# Fitting a helical minibinder to iron superoxide dismutase

A protein surface that mixes exposed hydrophobic groups with charged and polar ones poses a double problem. A binder must cover the former while compensating the latter for any water it displaces. Here the surface is a largely helical site on superoxide dismutase [Fe] from Cupriavidus metallidurans, and the binder is an 87-residue miniprotein.

Target sequence: MLYEMKPLGCEPAKLTGLSEKLIFSHYENNYGGAVKRLNAITATLAELDMATAPVFTLNGLKREELIATNSMILHEVYFDSLGDGGSLDGALKTAIERDFGSVERWQAEFTAMGKALGGGSGWVLLTYSPRDGRLVNQWASDHAHTLAGGTPVLALDMYEHSYHMDYGAKAAAYVDAFMQNIHWQRAATRFAAAVRD

Starting binder sequence: MTSEEEARASIAEMARLLREIERVFEENAAEDPGVDRKTLMEPIRLAQTYVAEAEAGEADLDQIREGLAILKELLGELEAGFRERRQ

The predicted pose of the binder on its target:
Amino acid sequence: MLYEMKPLGCEPAKLTGLSEKLIFSHYENNYGGAVKRLNAITATLAELDMATAPVFTLNGLKREELIATNSMILHEVYFDSLGDGGSLDGALKTAIERDFGSVERWQAEFTAMGKALGGGSGWVLLTYSPRDGRLVNQWASDHAHTLAGGTPVLALDMYEHSYHMDYGAKAAAYVDAFMQNIHWQRAATRFAAAVRD
Amino acid sequence: MTSEEEARASIAEMARLLREIERVFEENAAEDPGVDRKTLMEPIRLAQTYVAEAEAGEADLDQIREGLAILKELLGELEAGFRERRQ
């Protein structure tokens, strides 16, 4: 399969506290790099004879495939999480209130998790768990960590490339800027799709 | 320590690890006629790309940190793989 970069999900000029230069660099270099790397790995895997492939080779390629695949997907969710997309309402708001007790409790937890990842790497995801029929704030320390069976609804990128150009070491200010730029309509659409299946 | 100092030190360590990976591969492949060198080189070639990008200034600190971790893992897996082939 040949993967292609999706068009940038947000409109960088309209974001507050996240510069166009930062967003375009993130999109072209980190997201674009993941897509390019995934295609190269996929082409190599397609040529392997699985009956005779050395364990070292298969494990190495499959590890990198997982990392690149999740980097591609999570960056797409991240860019779709940004923008001027209205207010939190409807079914997603109801689910957040049900699963976290209040929107304020959800936000406090999500924000605290983001700030706790500052200076390192990883993601904070609002994820739907079909097993439990619930939303959860998912911690991920790298691209390889996922909630089995979960579908991300929002993604906060806490790798330093997501904020260092604008904020330097001030990851907490970046998290506050992310929270001001959430595209709630797209989050609600992702949630509705995840609940249907 | 600054982000620039960490990046520079990490790139140097990546380069060192790549040289060790290449040395381990060549030494063990030369002693084992059953080794499929082309297929075994595929993950090493990917690692070579990571180091080349970092040395060219085309990688950010997160990519450098990720590449360093991958190279450490790769060296360990390569050594284990050749050890298993002798059993």

All structures and binding effects described here are computed and would need to be confirmed by experiment. Each variant is made from, and compared with, the parent sequence, meaning the best design up to that point.

## 1. E77Y

Binder E77 lies in helix 3, and its partners are unknown because the starting design has no reliable placement on the target. E77Y is expected to weaken the complex. The variant's placement is also uncertain, so contacts cannot explain the result. The glutamate stays.

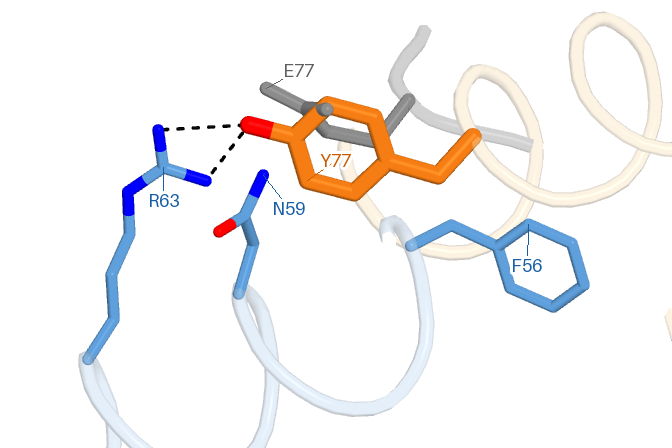
E77Y near target F56, N59 and R63, with the old side chain gray, the new one orange and target residues blue. Here and below, any dashes link polar atoms that lie close in one sampled model; the text follows the consensus of the predictions, so the two can differ.

## 2. E77K

This swap reverses the charge at the same position, again with no known partner. In this binder, E77K reduces predicted binding. No dependable binding mode emerges to suggest why, and the parent sequence is kept.

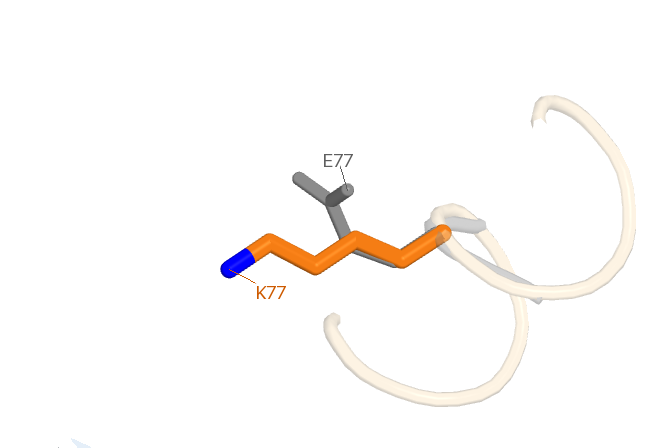
E77K, with the old binder laid onto the new pose and no target residue near enough to draw.

## 3. S3Q+I70K

Binder S3 sits in helix 1 and I70 in helix 3, neither with assignable contacts. S3Q+I70K is likely a setback for predicted binding. The complex remains too poorly defined to offer a reason, and neither swap is retained.

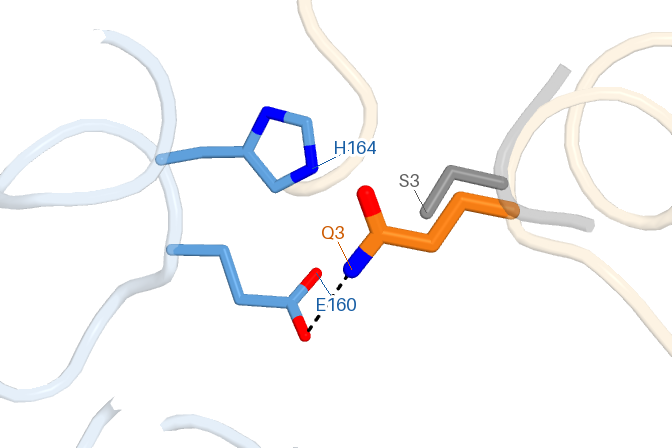
S3Q with target E160 and H164.

## 4. L40G+I70F

This variant removes the side chain of binder L40, in helix 2, and makes I70 aromatic. Neither old residue has known partners. The computed consequence for complex formation is a large gain.

The binder now adopts a defined position. Its G40 grazes target P54, F56 and T57, while its F70 rests against target G60 and E64. Glycine plausibly lets helix 2 approach closely, and the ring may fill the space over target G60, which has no side chain. Their separate contributions are unknown, and both enter the parent sequence.

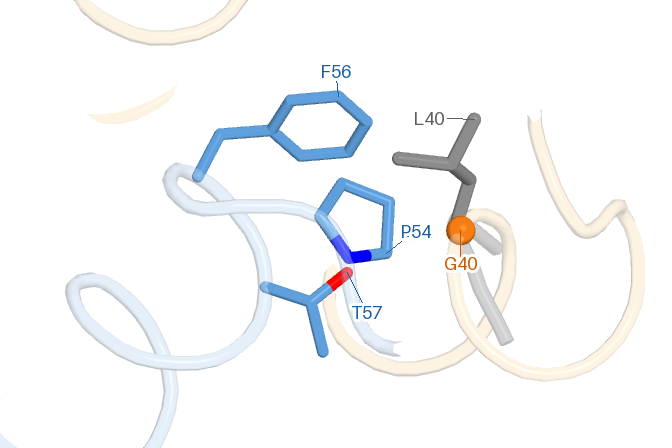
L40G with target P54, F56 and T57.

## 5. D36T+E77T

Binder D36, in a loop, lies against target T52. Binder E77 touches target F56 and forms a salt bridge with target R63. D36T+E77T is expected to weaken the complex greatly.

The new T36 has no lasting partner, while T77 meets target F56 and N59. Binder V35 gains contact with target P54 and F56, but binder T39 loses target T52 and A53. The region around the binder's loop may be seated less well, although neither swap can be blamed alone. Both are dropped.

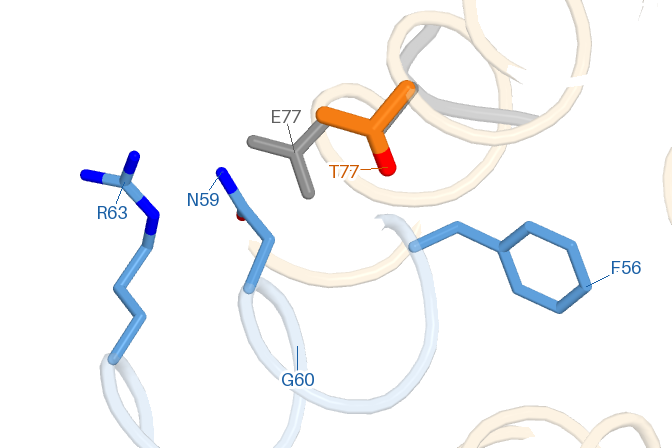
E77T with target F56, N59, G60 and R63.

## 6. G81F

Binder G81, late in helix 3, makes no persistent contact with the target. Here, G81F boosts predicted binding.

The new ring covers target P54, V55 and F56. Burying this hydrophobic patch probably outweighs the contacts lost, those of binder E77 and F82 with target F56 and of binder L46 with target I41. F81 joins the parent sequence.

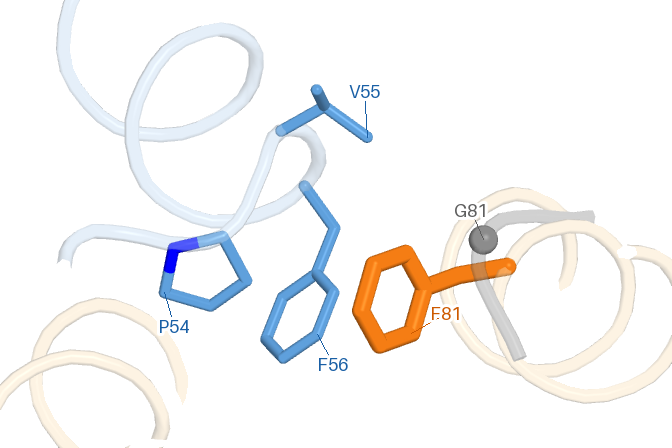
G81F with target P54, V55 and F56.

## 7. Q63L+R65Q

In helix 3, binder Q63 brushes target N29, N30, G33 and R37, and binder R65 forms a salt bridge with target E160. Q63L+R65Q is likely a slight setback for modelled binding.

L63 packs against target R37 and hydrogen-bonds to it through the backbone, whereas Q65 finds no stable partner. Binder D62 loses its hydrogen bonds to the backbone of target E160 and H161. New salt bridges from binder E53 and E58 to target K36 may partly offset this loosened polar network. The parent sequence stands.

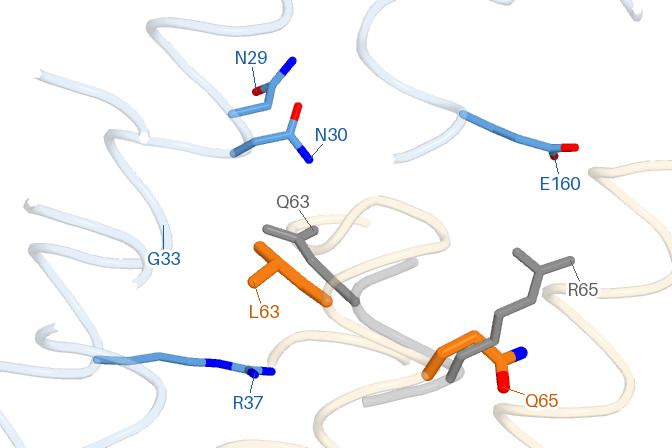
Q63L+R65Q with target N29, N30, G33, R37 and E160.

## 8. G40A

Binder G40, which only skims target P54, F56 and T57, receives a methyl group. G40A is expected to leave the stability of the complex essentially unchanged.

Alanine fits against target P54 and F56. Binder L74 and E77 gain contact with target F56 as binder F25 loses it, suggesting that a methyl is accommodated through an even exchange of packing. Glycine is retained.

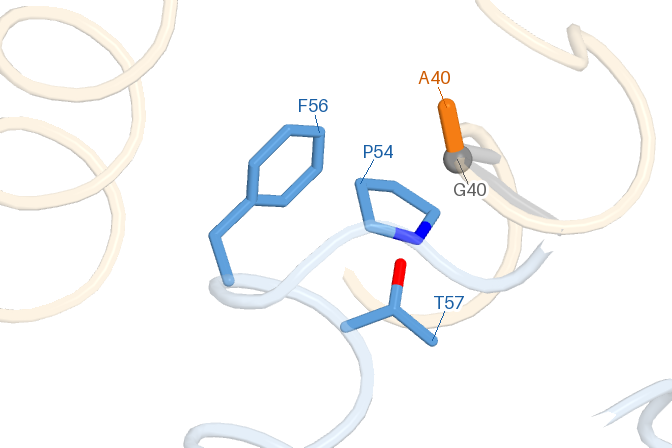
G40A with target P54, F56 and T57.

## 9. G40Y+F81V

This variant puts a ring on binder G40, beside target P54, F56 and T57, and takes one from binder F81, which covers target P54, V55 and F56. The predicted result is a large loss in complex formation.

Y40 lies on target P54 and F56, but V81 scarcely reaches that phenylalanine. Binder D36 and T39 also give up contacts with target T52. Tyrosine may displace helix 2, valine may leave the patch exposed, or both. Neither is carried forward.

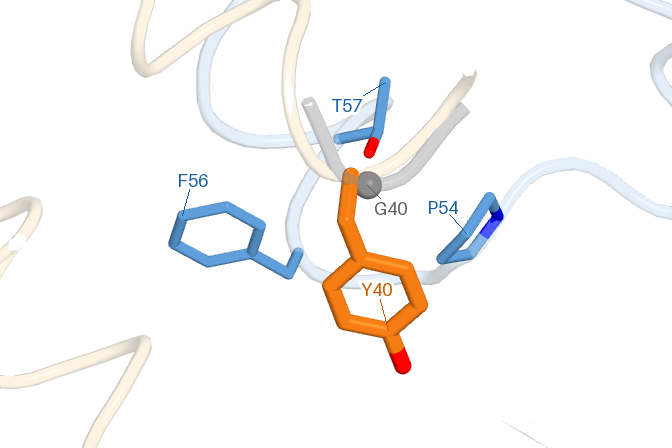
G40Y with target P54, F56 and T57.

## 10. E77K

The charge reversal recurs in a parent sequence where binder E77 forms a salt bridge with target R63. In this binder, E77K does not appreciably alter predicted binding.

Lysine leans on target N59 instead, and binder D36 gains a hydrogen bond to target T52 as binder T39 loses its own. The salt bridge appears dispensable here, as exposed ion pairs often are. The contrast with variant 2 suggests that a swap's effect depends on the surrounding sequence. E77 stays.

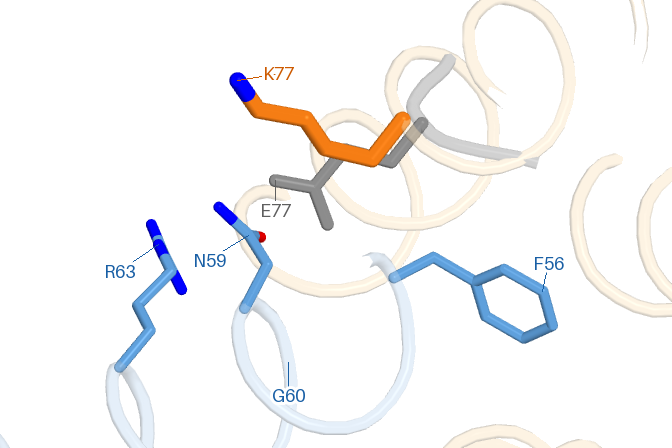
E77K with target F56, N59, G60 and R63.

## 11. T39A

Binder T39, in helix 2, touches target L48 and A53 and hydrogen-bonds to the backbone of target T52, while its own backbone bonds to target T57. T39A is likely an improvement in computed binding.

Alanine keeps the contacts with target A53 and T57, and binder D36 gains a hydrogen bond to target T52. That bond also appears in variants 8 and 10 without net benefit, so an easier fit of the smaller side chain is the more plausible reason. Alanine also suits a helix better than threonine does. A39 enters the parent sequence.

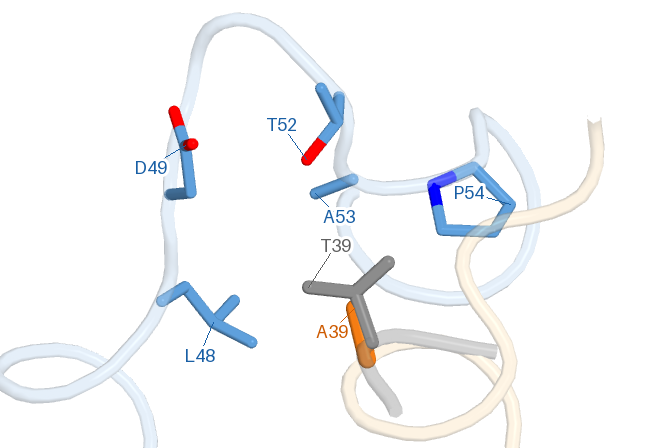
T39A with target L48, D49, T52, A53 and P54.

## 12. A39G+E73F

Binder A39 rests on target A53 and bonds to target T57. Binder E73, in helix 3, lies along target R63 and pairs with its charge. For A39G+E73F, the modelled effect on complex formation is a slight gain.

G39 keeps only the backbone hydrogen bond to target T57, and F73 packs against target N59 and R63. Binder E77 trades its salt bridge for packing and a hydrogen bond with target N59. Aromatic rings associate well with arginine, which may compensate for the lost ion pairs, but neither swap is tested alone. Both are carried forward.

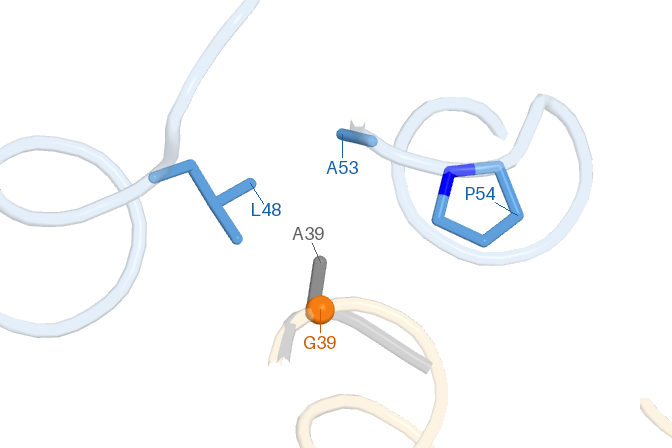
A39G with target L48, A53 and P54.

## 13. Q63Y

Binder Q63 now hydrogen-bonds to the backbone of target N29. Q63Y is expected to leave the complex about as stable as before.

Tyrosine settles against target R37, which gains a salt bridge with binder E66 but loses binder Y50 and E53. The arginine seems merely to change partners, and the parent sequence is kept.

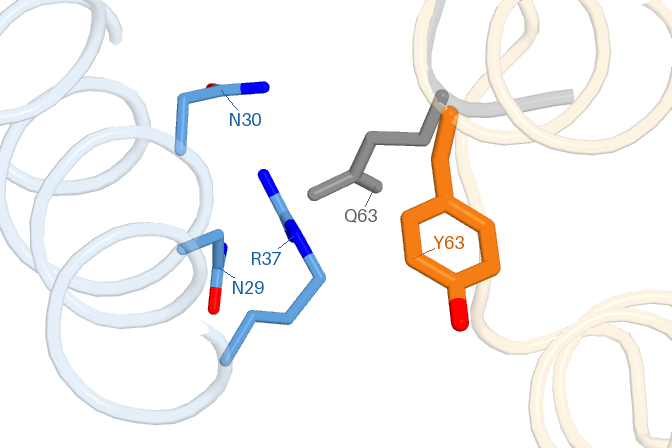
Q63Y with target N29, N30 and R37.

## 14. E42L+E66S

Binder E42, in helix 2, touches target T44, and binder E66, in helix 3, hydrogen-bonds to target H143. In this design, E42L+E66S reduces predicted binding.

L42 spreads over target T44, E47 and L48, but S66 makes only glancing contact with target R37 and I67. The bond to target H143 disappears, as do those from binder E53 to target R37 and binder D62 to target E160. These polar losses may outweigh the added packing, though the swaps cannot be judged separately. Neither is adopted.

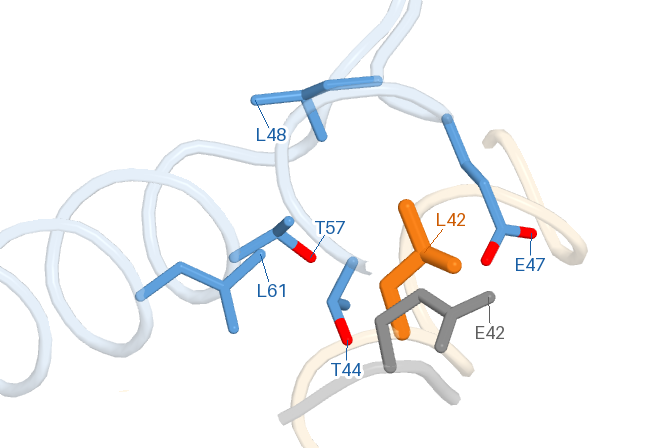
E42L with target T44, E47, L48, T57 and L61.

## What this target wants from a binder

The best design overall is variant 12, which differs from the start by T39G+L40G+I70F+E73F+G81F. It is predicted to bind far better, with a confidently modelled interface.

Final binder sequence: MTSEEEARASIAEMARLLREIERVFEENAAEDPGVDRKGGMEPIRLAQTYVAEAEAGEADLDQIREGLAFLKFLLGELEAFFRERRQ

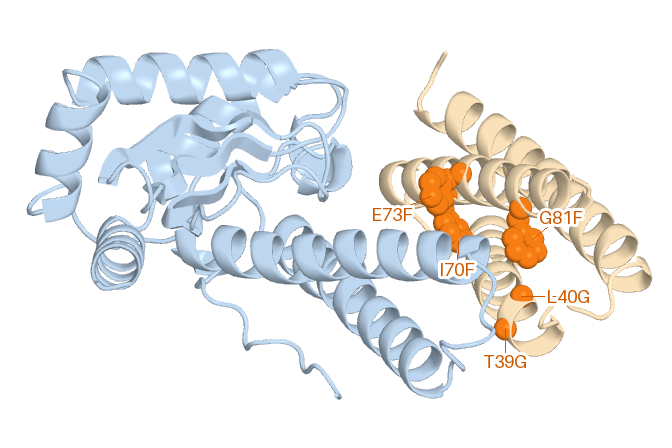
The whole final complex, with the target pale blue, the binder pale orange and side chains that differ from the start as orange spheres.

The predictions favor hydrophobic cover for target P54, V55 and F56. Phenylalanine at binder position 81 has the clearest support, with binder F25, P43 and L78 also surrounding target F56. Binder F70 over target G60 and E64, and binder F73 against target N59 and R63, extend the aromatic face, although each is favored only as part of a pair of swaps.

On binder helix 2, the predictions favor small residues, glycine or alanine, at positions 39 and 40. They also favor keeping the polar contacts from binder D36 to target T52, binder D62 and R65 to the region of target E160, and binder E66 to target H143. Binder positions 63 and 77 tolerate tyrosine and lysine, respectively, once the interface is established. The combinations to avoid are bulk at position 40 with a smaller residue at 81, and paired swaps that remove the charged side chain at 36, 65 or 66, even when they add packing elsewhere.